# Designing a minibinder against a bacterial DUF488 domain-containing protein

Target, a bacterial DUF488 domain-containing protein: MPITLKRIYDEADSSDGHRILVDRLWPRGVSKEKAKVDEWMKEVAPSNELRKLFHGGGLSWAEFEKQYQEELETHIEELRALAEIAKTLKVTLLYSSKNNEQNNATVLKEFLEGMKAT

Starting binder: QLSPEAKLRALFMAMRAKRYMRYAARRGEKASPEGFEAFLQRDPADDDDDDDAAVEEAAKQNYYFYYYYRYLLYLALQ

Predicted starting complex, target first:
């Protein structure tokens, strides 16, 4: 079952399954009730240092992606558990970035899908 | 054998316990079941944005609660 991505600001739908926020910061202007987030996995979001370096223009996307993947390795047990569960339960990763193609959730999705394949 | 739903619930609770231990350590507070229950009632929008202490360092101060976290993670990995 593929892991999907959705912006936290887009309408929640029952087809999203389990909705997991993977940003380090809680989204501005979104209440808990409105967000319908099942879990905020803040610990697997990019570190404050990495986030600031990337948004400050200090890293290319490729450099950010590599460094974030290295950070994800430090959460390997939690991420392996999630990847195994996502084989049979619908999971949607939530993010706030306006760039739908190059954001932390896209990197995390590929990381988790890679674990499902192994 | 836990169902996939039960494993997911264990994983979510493990991650919440991990966050709680970090939160308690930053405040100089002892991790406890009562403190964890109160932590779970908080609005996520009220969460502190500070850099996190390593979970292993927090575990030195929260021994029994650390093993609770490890047990939940073990269940999720079954």
């Amino acid at each position: 079952m593929p892991i999907t991505l959705k912006r936290i600001y887009d309408e929640a739908d029952s087809s999203d399954g389990h909705r997991i926020l993977v940003d380090r910061l809680w989204p501005r202007g979104v209440s808990k009730e409105k967000a319908k987030v099942d879990e905020w996995m803040k610990e697997v979001a990019p570190s404050n240092e990495l986030r600031k370096l990337f948004h400050g223009g200090g890293l290319s996307w490729a450099e950010f992606e590599k460094q974030y993947q290295e950070e994800l390795e430090t959460h390997i047990e939690e991420l392996r558990a999630l990847a195994e569960i996502a084989k049979t339960l619908k999971v949607t990763l939530l993010y706030s970035s306006k760039n739908n193609e190059q954001n932390n959730a896209t990197v995390l999705k590929e990381f988790l899908e890679g674990m499902k394949a192994t | 054998q836990l169902s996939p739903e039960a494993k997911l619930r264990a994983l979510f609770m493990a991650m919440r316990a991990k966050r709680y231990m970090r939160y308690a350590a930053r405040r100089g507070e002892k991790a406890s079941p009562e403190g964890f229950e109160a932590f779970l009632q908080r609005d996520p929008a009220d969460d502190d944005d500070d850099d996190d202490a390593a979970v292993e360092e927090a575990a030195k101060q929260n021994y029994y609660f650390y093993y609770y976290y490890r047990y939940l993670l073990y269940l999720a990995l079954q």

Every structure and outcome here reflects a computational prediction of the interface, not a lab measurement.

## Mutant 1

Against the starting binder, E5→Q, L11→K, F12→I and K18→I were computed to be strongly negative for binding. L11 had nestled against target E78, A81 and L82. In an altered pose, lysine paired with target E77 and left L82, while I12 lost target I20, and I18 gave up lysine's bonds to target H75 and E78. Charge in a greasy spot and grease in a polar one probably both hurt. The start remained the template.

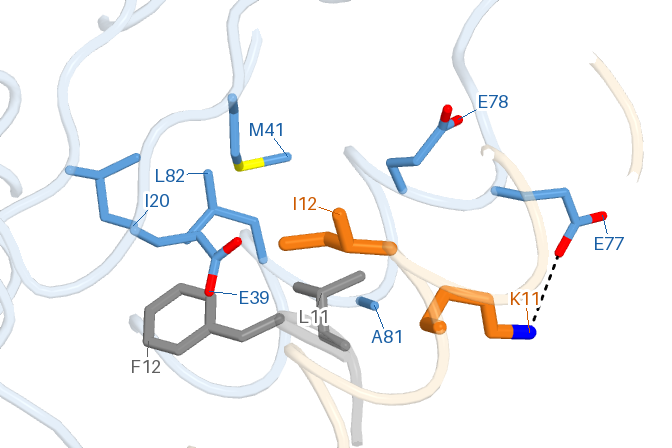
L11→K and F12→I near target I20, M41, E77 and L82, with old side chains gray, new ones orange and target residues blue. These views use one predicted model apiece and draw its polar contacts as dashes; the text counts only contacts that most of the models share.

## Mutant 2

Adding E5→S and L73→N was predicted to weaken binding, so neither was kept. E5 had rested against target L89, and L73 across target E77 and E78. Their replacements only grazed L89 and E78, and binder D52 lost its salt bridge to target R24. Glutamates have hydrocarbon stems, which leucine probably covered better than polar asparagine could.

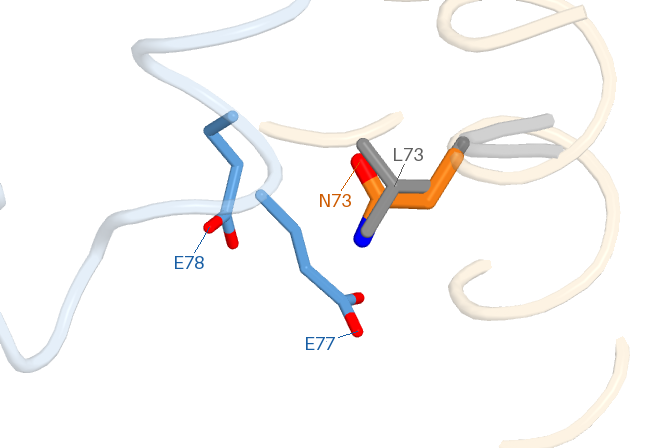
L73→N beside target E77 and E78.

## Mutant 3

Predicted binding after L8→Y, D49→F, L73→R and A76→L was reduced, and the template stayed. Y8 kept target H18 and I85 but traded L89 for E39. R73 found no stable partner despite the target glutamates that leucine had covered, while F49 and L76 lost only marginal contacts. The leucine replacements looked the likeliest culprits, though neither was isolated.

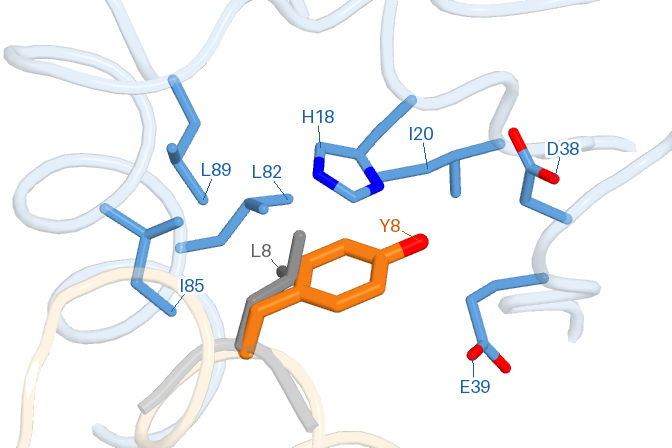
L8→Y near target H18, E39, I85 and L89.

## Mutant 4

Relative to the template, E5→Q, R16→A, R70→Y and A76→K were computed to hurt binding and were dropped. Q5 still touched target L89, and K76 made no lasting contact. A16 lost arginine's salt bridge to target E39 and hydrogen bond to the D38 backbone, and Y70 lost the bridge to target E77. Removing positive charges facing these acids plausibly cost most, even though binder R9 picked up E39.

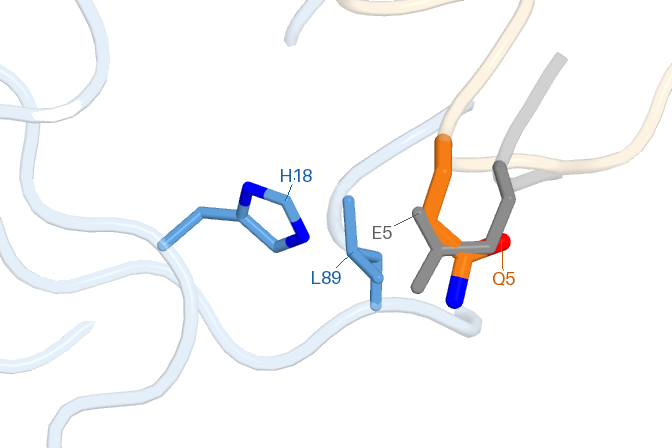
E5→Q beside target H18 and L89.

## Mutant 5

Adding K18→R and K30→E was expected to tighten binding, and this mutant became the template. R18 kept lysine's bonds to target H75 and E78, left E43, and gained a hydrogen bond to the T74 backbone. Arginine's broad guanidinium group can serve several acceptors at once, which may explain the gain. E30 stayed off the target, but loop contacts also changed, with binder D43, P44 and A45 engaging target K32, K42 and W40, respectively. Neither swap could take sole credit.

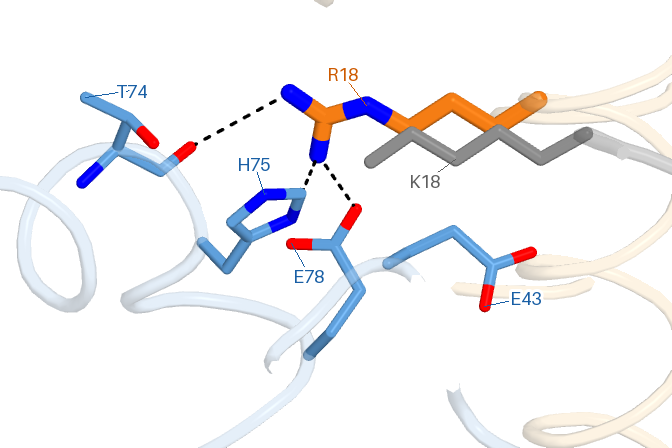
K18→R near target E43, T74, H75 and E78.

## Mutant 6

Modelled binding after E5→R, S32→T, Q41→K and Y63→P was essentially unchanged, so the template stood. R5 leaned on target L89 as glutamate had, suggesting that charge mattered little to this contact. The other positions lacked stable target contacts before and after. Even a proline in helix 4 carried no evident net cost.

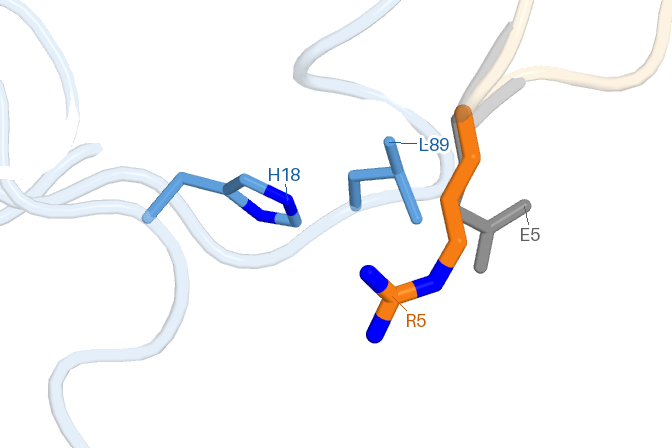
E5→R beside target H18 and L89.

## Mutant 7

The computed effect of F12→L, D52→E, R70→F and L77→P was strongly negative for binding, and all were discarded. L12 no longer reached target I20, F70 lost the salt bridge to target E77, and P77 abandoned target R80 and A81. Position 52 stayed unengaged. Binder Y69 and L73 also lost their hold on target E78, as if the end of helix 4 had loosened. Proline, lacking a backbone NH, could have contributed.

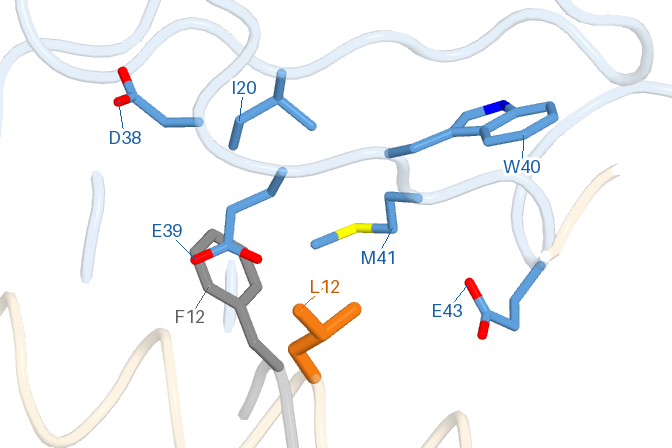
F12→L near target I20, E39 and M41.

## Mutant 8

Introducing L11→Y, F12→W, D52→L and Y69→W was predicted to make binding much weaker, leaving the template in place. Y11 added contacts with target M41 and I85 and a hydrogen bond to the E78 backbone. However, W12 lost target I20, W69 lost tyrosine's hydrogen bond to target E78, and binder M15 came off target M41. L52 had no partner. The larger rings may have crowded out their neighbours.

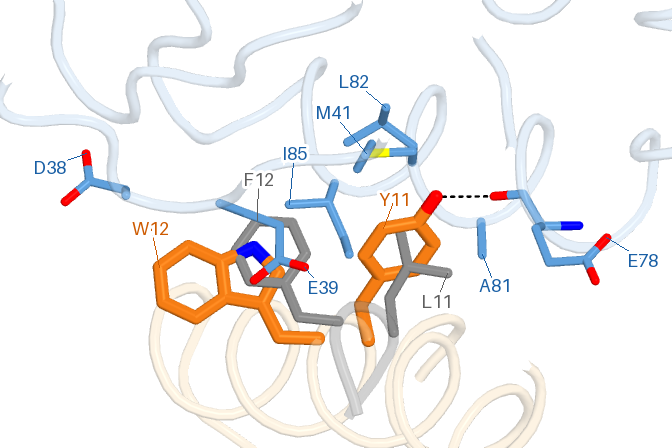
L11→Y and F12→W near target E39, M41, E78 and I85.

## Mutant 9

Binding after R18→K, E37→A, E57→A and Y63→K was predicted to be about the same, and the template kept R18. Lysine lost the target T74 backbone but held H75 and E78, while the other swaps lay off the interface. This argued against crediting the T74 hydrogen bond alone for mutant 5's gain, since either positive side chain seemed workable.

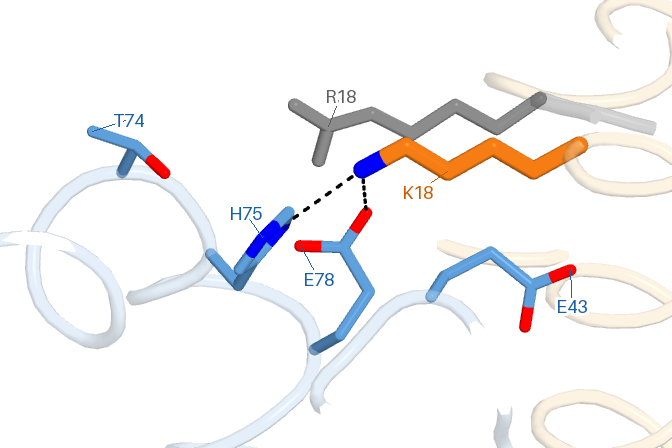
R18→K near target E43, T74, H75 and E78.

## Mutant 10

Compared with the template, L8→V, L11→K, M15→S and A45→I were computed to be very damaging to binding and were rejected. The mutant could not be placed reliably, so its contacts were unknown. Binder L8, L11 and M15 had covered a surface including target M41, L82, I85 and L89, and A45 had touched target W40. Shrinking helix 1's hydrophobic face while adding a charge probably undermined it.

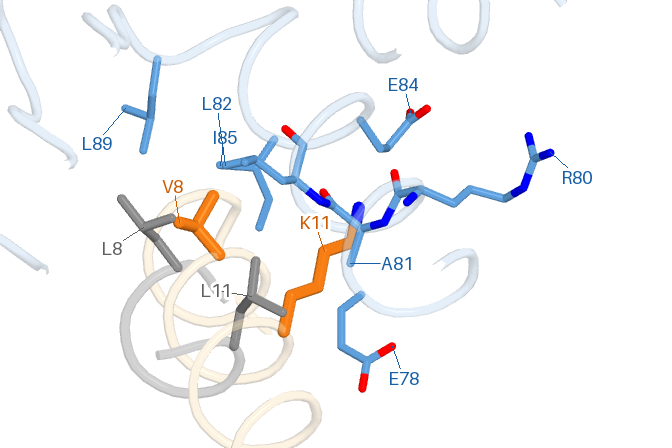
L11→K and L8→V, overlaid on the earlier design's pose, near target A81, L82, I85 and L89.

## Mutant 11

Adding D43→E and R70→Q was expected to weaken binding, and neither went forward. Their respective salt bridges to target K32 and E77 disappeared, and binder A45 left target W40. Glutamine removed a charge, whereas glutamate kept one and still lost its partner, hinting that side-chain length mattered in the loop.

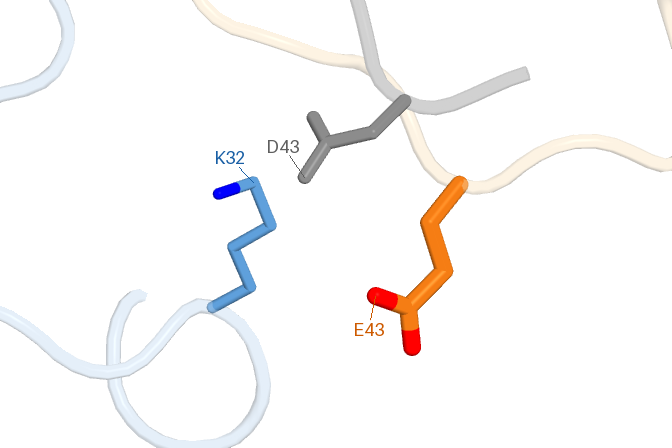
D43→E beside target K32.

## Mutant 12

Predicted binding after R19→M and L77→F was roughly unchanged, so the template was retained. F77 covered target R80 and A81 as leucine had. M19 stayed against target E43 but lost the salt bridge to it and the hydrogen bond to target W40's backbone. Binder R16 switched from target E39 to E43, perhaps compensating.

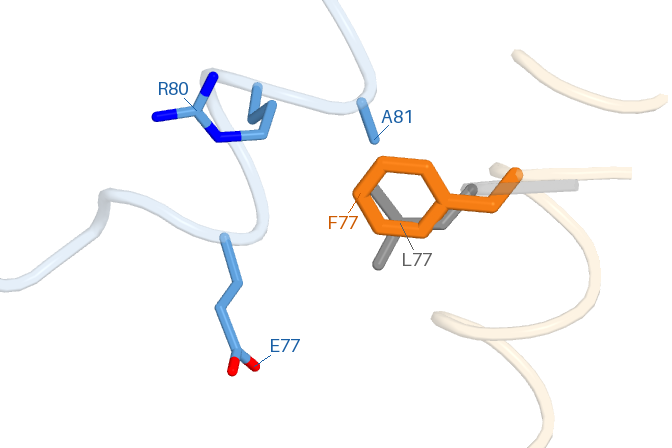
L77→F near target E77, R80 and A81.

## Mutant 13

Together, P4→M, E5→I, F12→Y and P44→A were computed to be sharply negative for binding and were dropped. M4 added target I85, but I5 left target L89, Y12 exchanged target I20 and E39 for M41, and A44 lost target W40 and merely brushed K42. Tyrosine's hydroxyl may have been unwelcome beside hydrophobic I20, and removing proline may have slackened the loop.

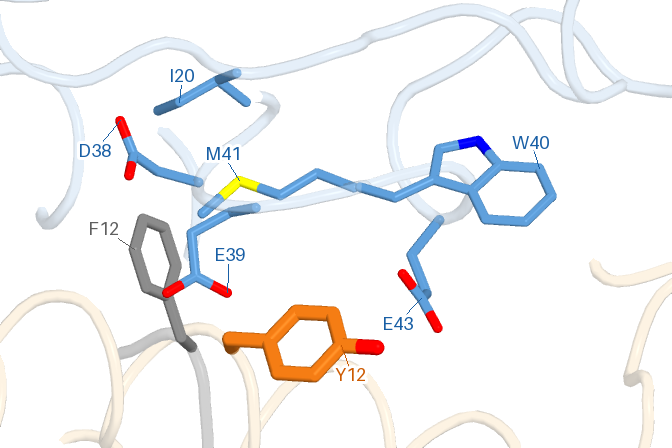
F12→Y near target I20, E39 and M41.

## Mutant 14

Adding E5→R, D51→Y, A58→R and K60→R was predicted to tighten binding, and all four entered the template. R5 kept the contact with target L89, the others had no stable target partner, and binder D49 moved its salt bridge from target R24 to K42. These contacts did not clearly explain the gain, and E5→R had also appeared in the neutral mutant 6. A more positive binder might have suited the site's many acids.

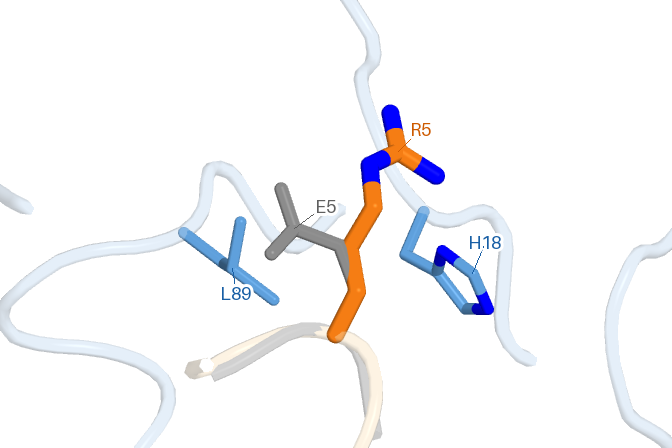
E5→R near target H18 and L89.

## Mutant 15

Computed binding after R9→Q, A17→V, M21→L and F65→L was about level with the template, which stayed. None of these positions held the target consistently before or after. Binder R5 slipped off target L89 and binder F12 off target M41, suggesting that those particular contacts were dispensable.

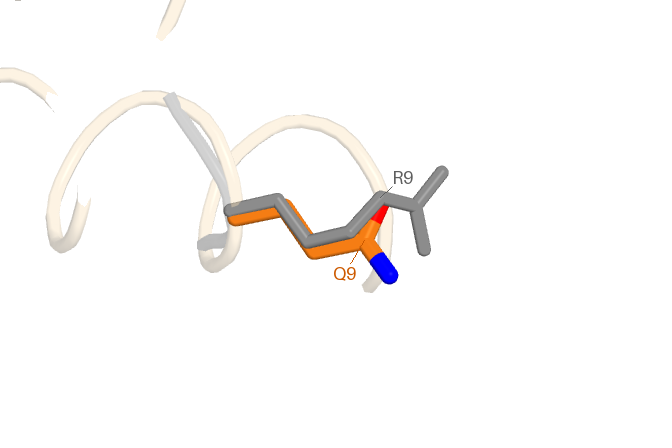
R9→Q, with no target residue close enough to be drawn.

## Mutant 16

Against the template, R5→E and E30→P were computed to be flat for binding and were not adopted. E5 met target L89 as arginine had, and position 30 remained out of contact. New loop contacts with target K42 and S47 brought no evident benefit. The reversal further suggested that R5 alone had not driven mutant 14's gain.

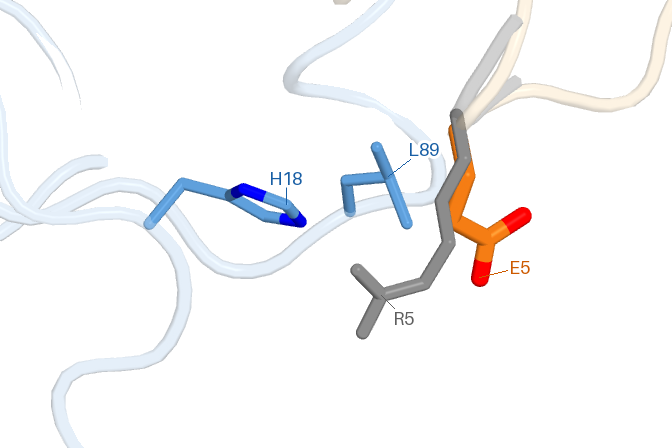
R5→E beside target H18 and L89.

## Mutant 17

Putting in D43→A, D49→E, D50→G and L73→K was expected to make binding far weaker, so the template stood. The aspartates had bonded to target K32, K42 and N48, respectively, and their replacements held nothing steadily. K73 gained a salt bridge to target E77 but stopped covering E78. That new pairing apparently could not offset the combined losses.

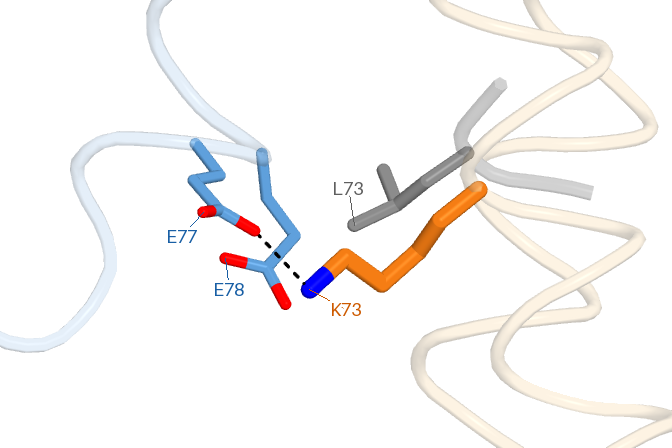
L73→K beside target E77 and E78.

## Mutant 18

Predicted binding after L11→F, R22→E, D43→A and L73→A was greatly reduced, and the swaps were discarded. No trustworthy pose emerged, leaving only the old contacts to reason from. F11 may have crowded target A81 and L82, and E22 may have repelled target E43. The alanines removed the groups that had paired with target K32 and covered target E77 and E78.

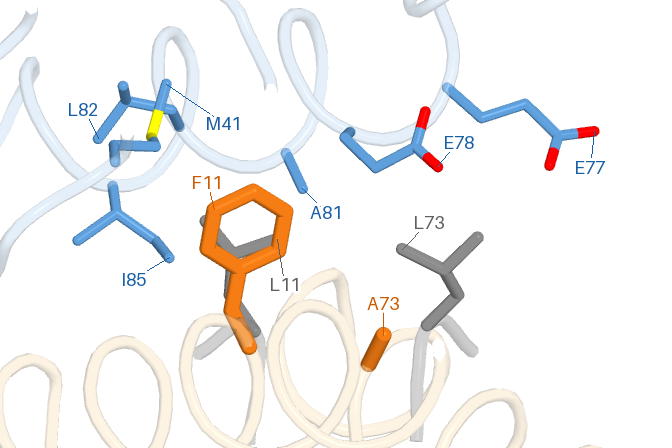
L11→F and L73→A near target E77, E78, A81 and L82.

## What this target wants from a binder

The best design overall was mutant 14, predicted to bind better than the start. It carried K18→R and K30→E from mutant 5, plus E5→R, D51→Y, A58→R and K60→R.

Final binder: QLSPRAKLRALFMAMRARRYMRYAARRGEEASPEGFEAFLQRDPADDDDDYDAAVEERARQNYYFYYYYRYLLYLALQ

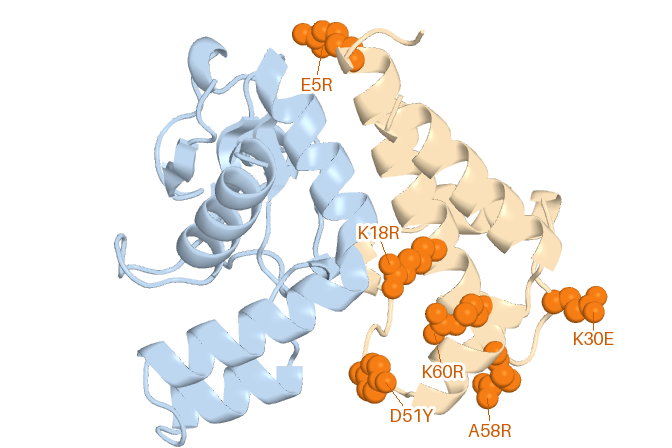
The whole final complex, with the target pale blue, the binder pale orange and side chains that differ from the start as orange spheres.

Because swaps always came in groups, preferences at single positions remained inferences. The predictions favored a hydrophobic face on helix 1, with binder L8, L11, F12 and M15 covering target H18, I20, M41, A81, L82, I85 and L89. Every mutant that replaced L11 or F12 fared far worse, even with another hydrophobic residue, so shape appeared to count too.

Around that face, they favored positive side chains opposite the target's acids: binder R16 by E39, arginine or lysine at binder position 18 by E78, and binder R70 by E77. Binder R19 paired with target E43, though methionine was tolerated. On helix 4, they favored Y69 hydrogen bonding to target E78, L73 across target E77 and E78, and leucine or phenylalanine at binder position 77. In the loop, they favored aspartates at 43, 49 and 50 facing target K32, K42 and N48, with binder P44 against target W40.

Binder position 5 accepted either charge. The changes to avoid, going by the predictions, were charge or extra bulk at 11, losing F12's reach to target I20, polar or small residues at 73, and stripping R70 or the loop's target-facing aspartates.